# Shaping a helical minibinder against a bacterial oxidase-family protein

The target is a bacterial pyridoxamine 5'-phosphate oxidase N-terminal domain-containing protein: MHHKPSRKDIHSYLTDLSLAVLATVGSDNTPYTATVFFTTDEDLNFYLMTKSSTQKFLNLEHNKNVALATIDAHTIKTVQVKGTVEKITDTDITTRIVEALAEKSVVGGISYWPPPLSKIQKGEIVVLKITPTWLRYADYSNPSEKEEEVFHQIIP

The starting minibinder is: MSHHHHHHHSSRRIRRRAEEAAEEVLRKLGERIDPNDPDALKYALVALIALLRDDPSLDDDEARQAWKIARDLIRDELERRRRRRRQ

Predicted starting complex, target first:
Amino acid sequence: MHHKPSRKDIHSYLTDLSLAVLATVGSDNTPYTATVFFTTDEDLNFYLMTKSSTQKFLNLEHNKNVALATIDAHTIKTVQVKGTVEKITDTDITTRIVEALAEKSVVGGISYWPPPLSKIQKGEIVVLKITPTWLRYADYSNPSEKEEEVFHQIIP
Amino acid sequence: MSHHHHHHHSSRRIRRRAEEAAEEVLRKLGERIDPNDPDALKYALVALIALLRDDPSLDDDEARQAWKIARDLIRDELERRRRRRRQ
Repeated sequence: MHHKPSRKDIHSYLTDLSLAVLATVGSDNTPYTATVFFTTDEDLNFYLMTKSSTQKFLNLEHNKNVALATIDAHTIKTVQVKGTVEKITDTDITTRIVEALAEKSVVGGISYWPPPLSKIQKGEIVVLKITPTWLRYADYSNPSEKEEEVFHQIIP
Repeated sequence: MSHHHHHHHSSRRIRRRAEEAAEEVLRKLGERIDPNDPDALKYALVALIALLRDDPSLDDDEARQAWKIARDLIRDELERRRRRRRQ
């Protein structure tokens, strides 16, 4: 029996994940990828933090279009996203986002981030929000020949 | 003996480690970032990750627990420092 997951189902699934690959485009129109920790809200916006000196952040000053794919070490499920990014600057909002991301980041260390304490400086940490324009969920664990039982476009 | 006795010893150890991490972050962060900066907590939360994630004496659950305790200690101290400055 085929059942399309709701946005709430996708949000619940994403809450158990921590890592994604983010794709950005540089001023030379070439792609760049980086592994990022992420969290989401109930509207399936994605949030990440990074250093303002990283190539992924510098690319975003040129091109706000991004893609993202989640990493799931335990299942053969994915969420793929195309979207636009914006920097969030509100102190209360960004502190809550950083708290959620830090809680995910303190365990299971495959992370190349954050930098050592000695390198953290004022203005160095930026918080980014990715608003999906397209989002697809795939569950390759379904033994089905039908594409609509494996792939589910959630946004739009 | 019950499993509750072991939980008390683990909880005390985790709290002590969290207190040590909070003190280290407050000291070293204050050397680089004004503790009255409204973003100081954000930087402290990030600094705690590096100190606790790689601590070989903590498993993942313990590291998360220590991080939460240290976060609250730092939040309270930064709030105290901001109130004193405004007074």

The site comprises a target helix running from Thr91 to Val107, the proline-rich loop that follows, and two strand residues, Met49 and Ile125. The binder covers it mainly with its second and third helices. Residues numbered above 90 belong to the target, and the rest to the binder unless stated.

Every structure and binding outcome here comes from computation rather than experiment. Each mutant is compared with the parent, meaning the best design so far.

## Along the target helix and proline loop

The first mutant changes Ala63 to Ile and Trp67 to Tyr. Ala63 grazes Val106, while Trp67 lies across Glu99, Ala102, Glu103 and Val106. Basically, the pair pushes predicted binding downward. Ile63 reaches Val106 and Val107, but Tyr67 loses Glu99. The smaller ring may cover the helix less well, though either change could be responsible.

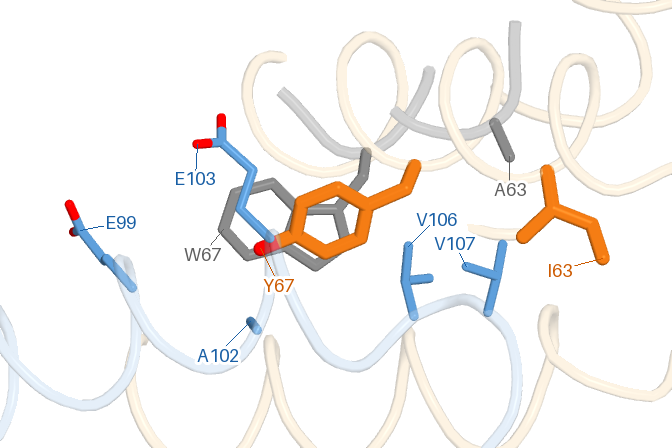
Trp67 to Tyr and Ala63 to Ile near Glu99, Ala102, Glu103, Val106 and Val107, with old side chains gray, new ones orange and target residues blue. Each close-up shows one of several predicted models, with close polar atoms joined by dashes; the discussion ignores those that don't recur across predictions.

Next comes Leu45 to Arg, where the leucine rests against Val98 and Glu99. Introduced into the parent, it produces a large loss in predicted binding. The model cannot place this mutant reliably. Despite the nearby glutamate, the spot probably needs a nonpolar side chain against Val98.

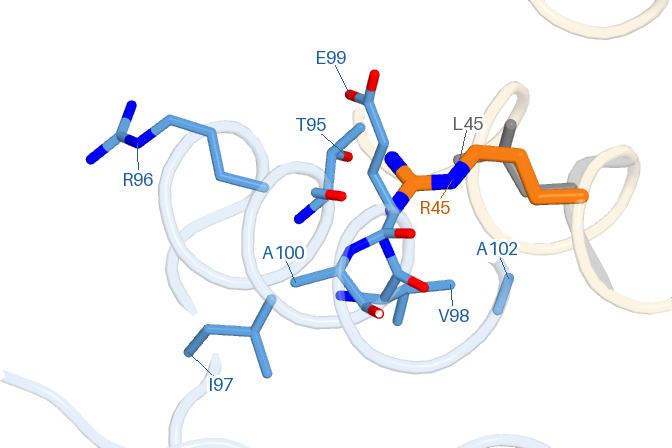
Leu45 to Arg, overlaid on the parent's pose, beside Thr95, Val98, Glu99 and Ala102.

Ala50 to Leu enlarges a residue that just brushes Pro114 and Pro115. With this change, the modelled interaction is undermined. Leucine touches everything from Pro114 to Leu117, but a stiff proline loop may have little give to accommodate it.

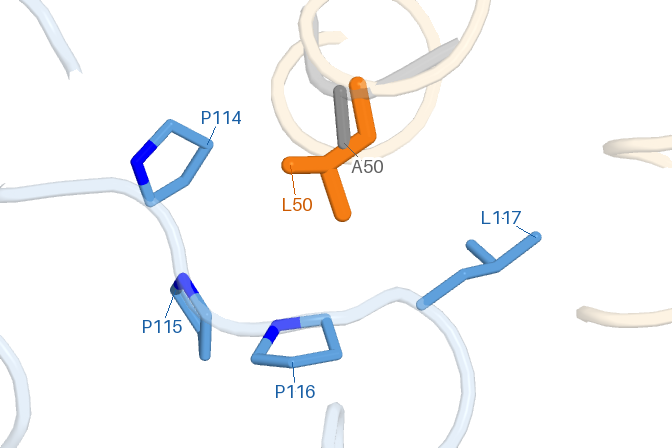
Ala50 to Leu against Pro114, Pro115, Pro116 and Leu117.

## The polar rim

Asp39, which hydrogen-bonds to Thr91, becomes Glu. This pushes predicted binding upward, and the mutant becomes the parent. Glu39 keeps the bond and also leans on Thr91, while Tyr43 gains a hydrogen bond to the Glu124 backbone. The extra methylene presumably gives a more comfortable reach.

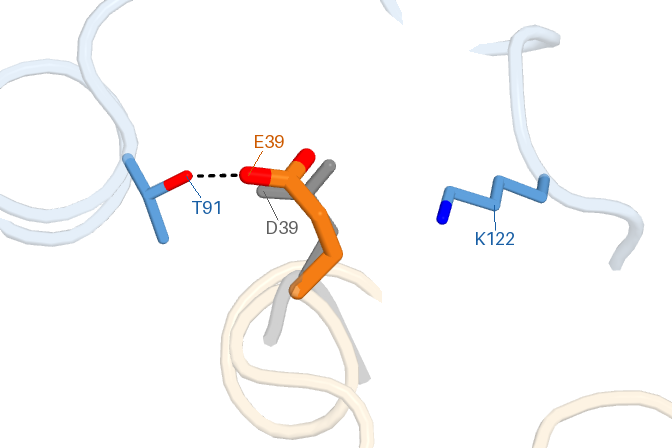
Asp39 to Glu, with Thr91 and Lys122.

Lys68 to Arg comes together with Ile69 to Val. Lys68 forms a salt bridge with Glu103, and Ile69 has no lasting target contact. The pair produces a gain in predicted binding, and both are carried forward. Arg68 preserves the bridge and Val69 stays off the target. Elsewhere, Lys28 meets Leu117, Arg32 bonds to the Ile120 backbone, and Ile33 meets Lys122. Arginine may pair better with the carboxylate, but the two changes cannot be credited separately.

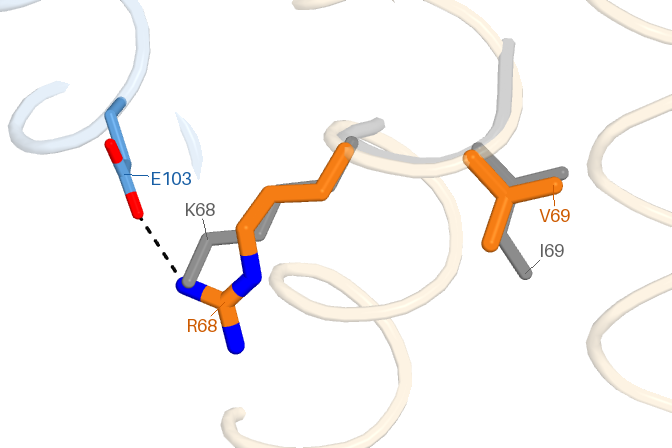
Lys68 to Arg and Ile69 to Val, with Glu103.

Arg68, bridged to Glu103, is then changed to Tyr. The computed interaction is badly undermined. Tyrosine still touches and hydrogen-bonds to Glu103, suggesting that the positive charge, shared by lysine and arginine, is what matters.

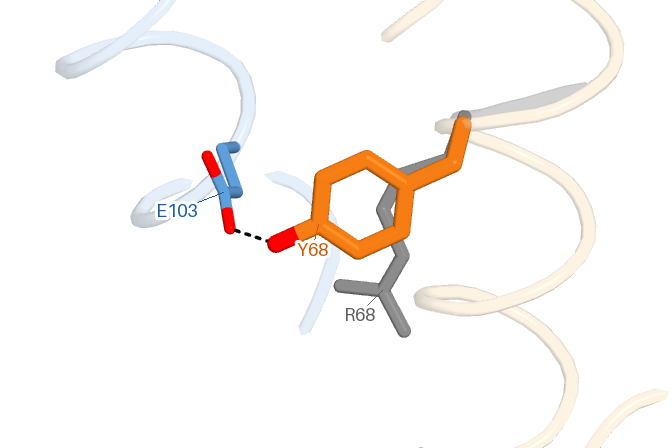
Arg68 to Tyr beside Glu103.

## Contacts with the loop and strands

One mutant combines Leu41 to His with Arg53 to Met. Leu41 sits on Thr95; Arg53 lies against Val106 and hydrogen-bonds to the backbone of Ile110, Ser111 and Trp113. Together they push predicted binding sharply downward, leaving no dependable pose. Methionine cannot make those bonds and histidine is more polar than leucine, so either could contribute.

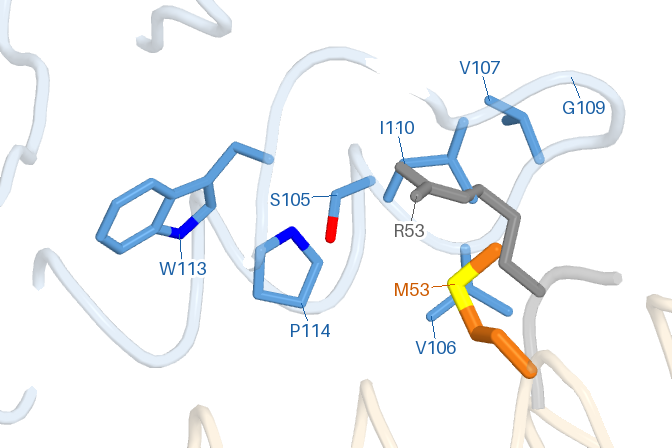
Arg53 to Met near Val106, Ile110, Trp113 and Pro114.

Val46, nestled against the target's Met49, Pro114 and Ile125, becomes Leu. In the parent, this produces a large predicted loss in binding. Leucine adds Val98 and Ile120, but Lys28 loses Leu117, Ile33 loses Lys122, and Tyr43 loses Gln121. The longer side chain probably props the neighbouring surfaces apart.

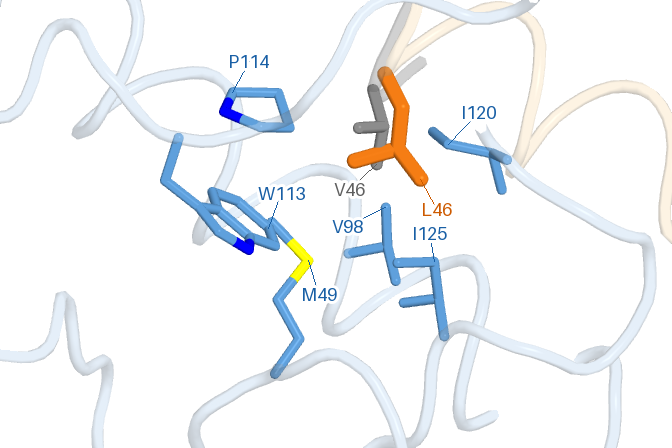
Val46 to Leu among the target's Met49, Val98, Pro114, Ile120 and Ile125.

Ile33 to Leu alters a binder loop residue resting on Lys122. Due to this change, the modelled interaction is severely weakened. Leu33 makes no persistent contact, and the Arg71 salt bridge to Glu99 also goes. Isoleucine's branching may help position the loop, though local contacts hardly explain so large an effect.

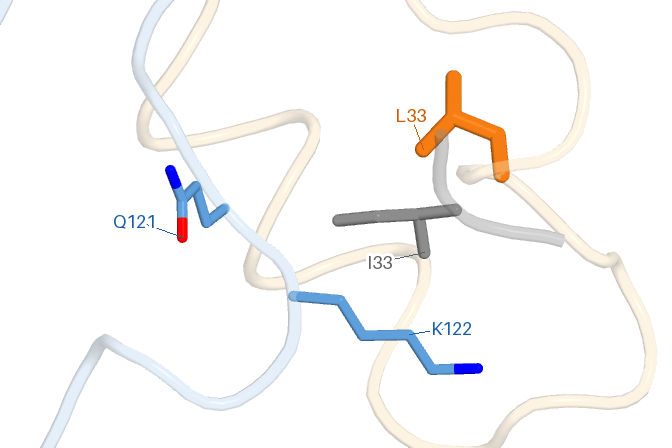
Ile33 to Leu near Gln121 and Lys122.

## The acidic face of the target helix

Arg64, lying against Glu103 and Val107, becomes Tyr. This drives predicted binding far downward. Tyr64 hydrogen-bonds to Glu103 and adds Val106, but Arg68 loses its salt bridge. The ring likely displaces a better partner for Glu103 while also removing a positive charge.

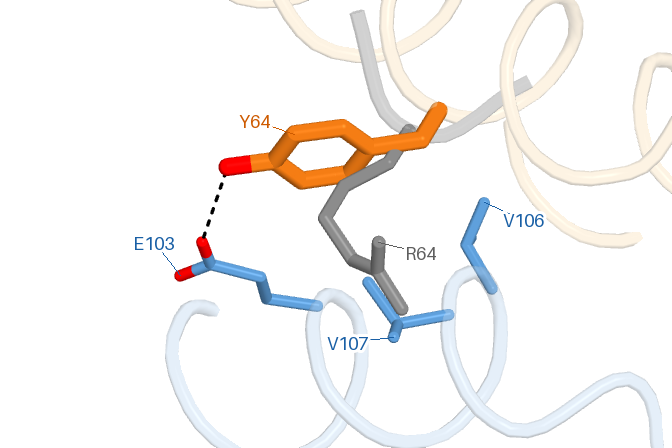
Arg64 to Tyr with Glu103, Val106 and Val107.

Arg71 to His replaces a salt-bridge partner of Glu99. The change produces a steep loss in computed binding. The binder shifts, His71 only skims Thr95, and Glu39 loses its bond to Thr91. Short and mostly neutral, histidine seems unable to hold Glu99.

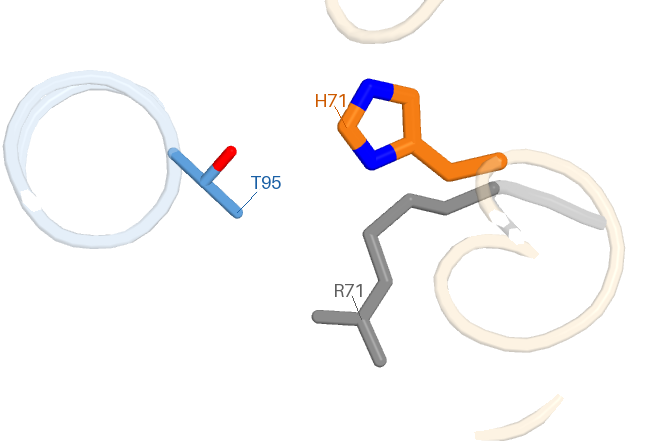
Arg71 to His near Thr95, with the parent binder overlaid on the mutant's pose.

## Around Ala102 and Glu99

Ile49, which contacts Ala102, Ser105 and Pro114, becomes Ala. The modelled interaction is reinforced, giving a new parent. Ala49 touches only Ala102, but Ala47 now meets Leu117, Ala50 meets Pro114, and Arg53 bonds to the Pro114 backbone. A few contacts with Val98 and Glu103 lapse. Removing bulk apparently lets the second helix settle against the proline loop.

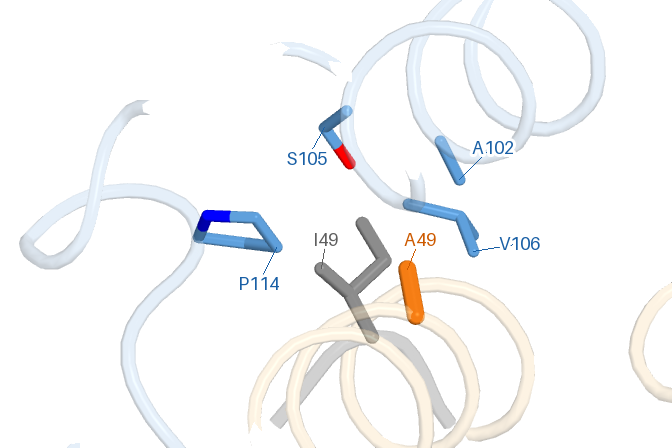
Ile49 to Ala with Ala102, Ser105, Val106 and Pro114.

Arg75, the other salt-bridge partner of Glu99, becomes Lys. Basically, predicted binding goes nowhere, and the parent keeps its arginine. Lys75 retains the bridge, although Arg68 loses its own to Glu103. Either cation seems adequate here.

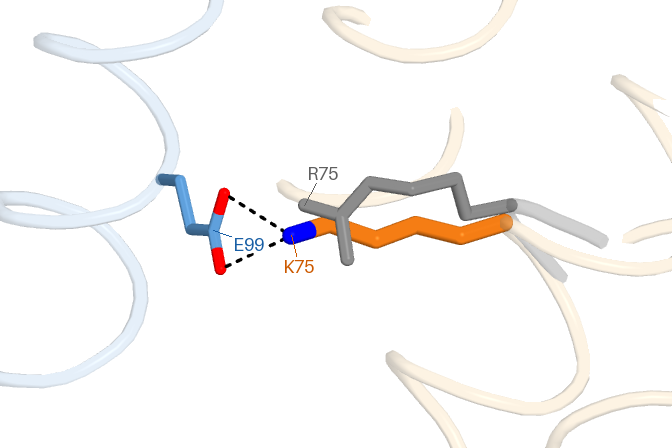
Arg75 to Lys beside Glu99.

Ala50 to Val is paired with Arg71 to Phe. Ala50 now touches Pro114 and Pro116, and Arg71 bridges to Glu99. Introduced into the parent, they produce a large loss in predicted binding. Val50 keeps only Pro114. Phe71 rests on Glu99 without a charge, and Arg75 loses its bridge too. Earlier mutants at both positions also fared worse, so both changes may contribute.

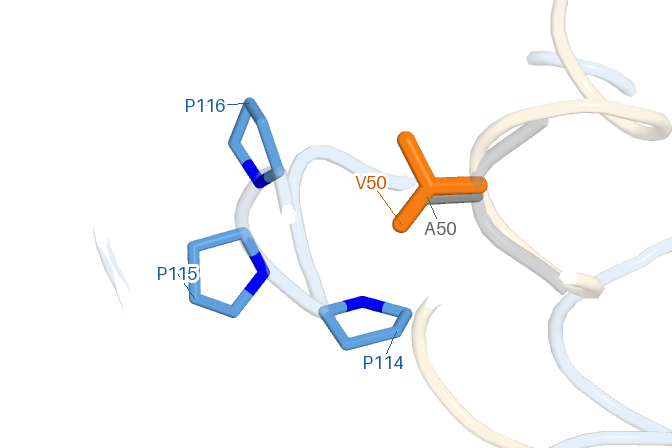
Ala50 to Val against Pro114, Pro115 and Pro116.

Ala49, touching Ala102, becomes Arg. Due to this change, the computed interaction is heavily undermined, and no credible pose emerges. A site that prefers alanine to isoleucine probably has no room for a long, charged side chain.

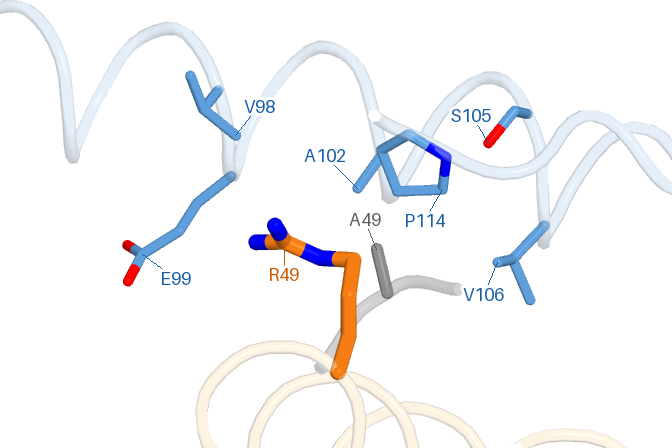
Ala49 to Arg amid Val98, Glu99, Ala102, Ser105, Val106 and Pro114.

## What the target wants

The best design carries Asp39 to Glu, Ile49 to Ala, Lys68 to Arg and Ile69 to Val. Its interface is modelled with confidence, and its predicted binding is far better than that of the start.

Its sequence is: MSHHHHHHHSSRRIRRRAEEAAEEVLRKLGERIDPNDPEALKYALVALAALLRDDPSLDDDEARQAWRVARDLIRDELERRRRRRRQ

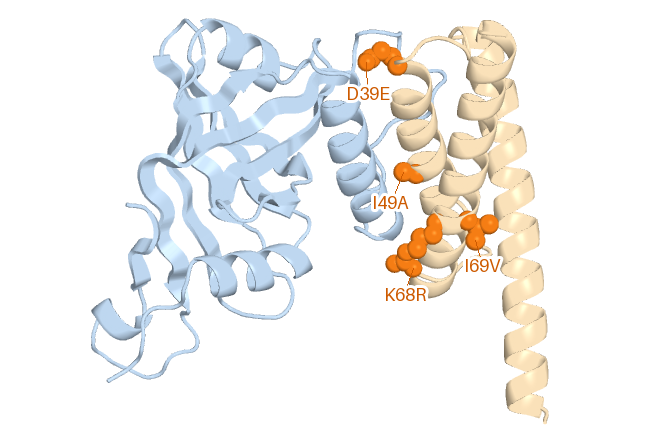
The final complex, with the target pale blue, the binder pale orange and side chains that differ from the start as orange spheres.

The predictions favor a compact, nonpolar centre on the binder's second helix: Leu45 against the target helix, Val46 against the target's Met49 and Ile125, and alanines at 49 and 50 facing Ala102 and the prolines. Along the third helix they favor positive charge, with Arg64 and Arg68 near Glu103, and Arg71 plus either Arg or Lys at 75 for Glu99.

At the rim, they favor Glu39 on Thr91 and Ile33 on Lys122. Leu41, Arg53 and Trp67 look worth keeping, though each was changed only in a pair. Tyr43 contacts the stretch from Ile120 to Ile125 but was never varied.

The predictions argue against adding bulk or charge at the centre, and against replacing the arginines at 64, 68 and 71 with rings, even when the substitute touches more of the target.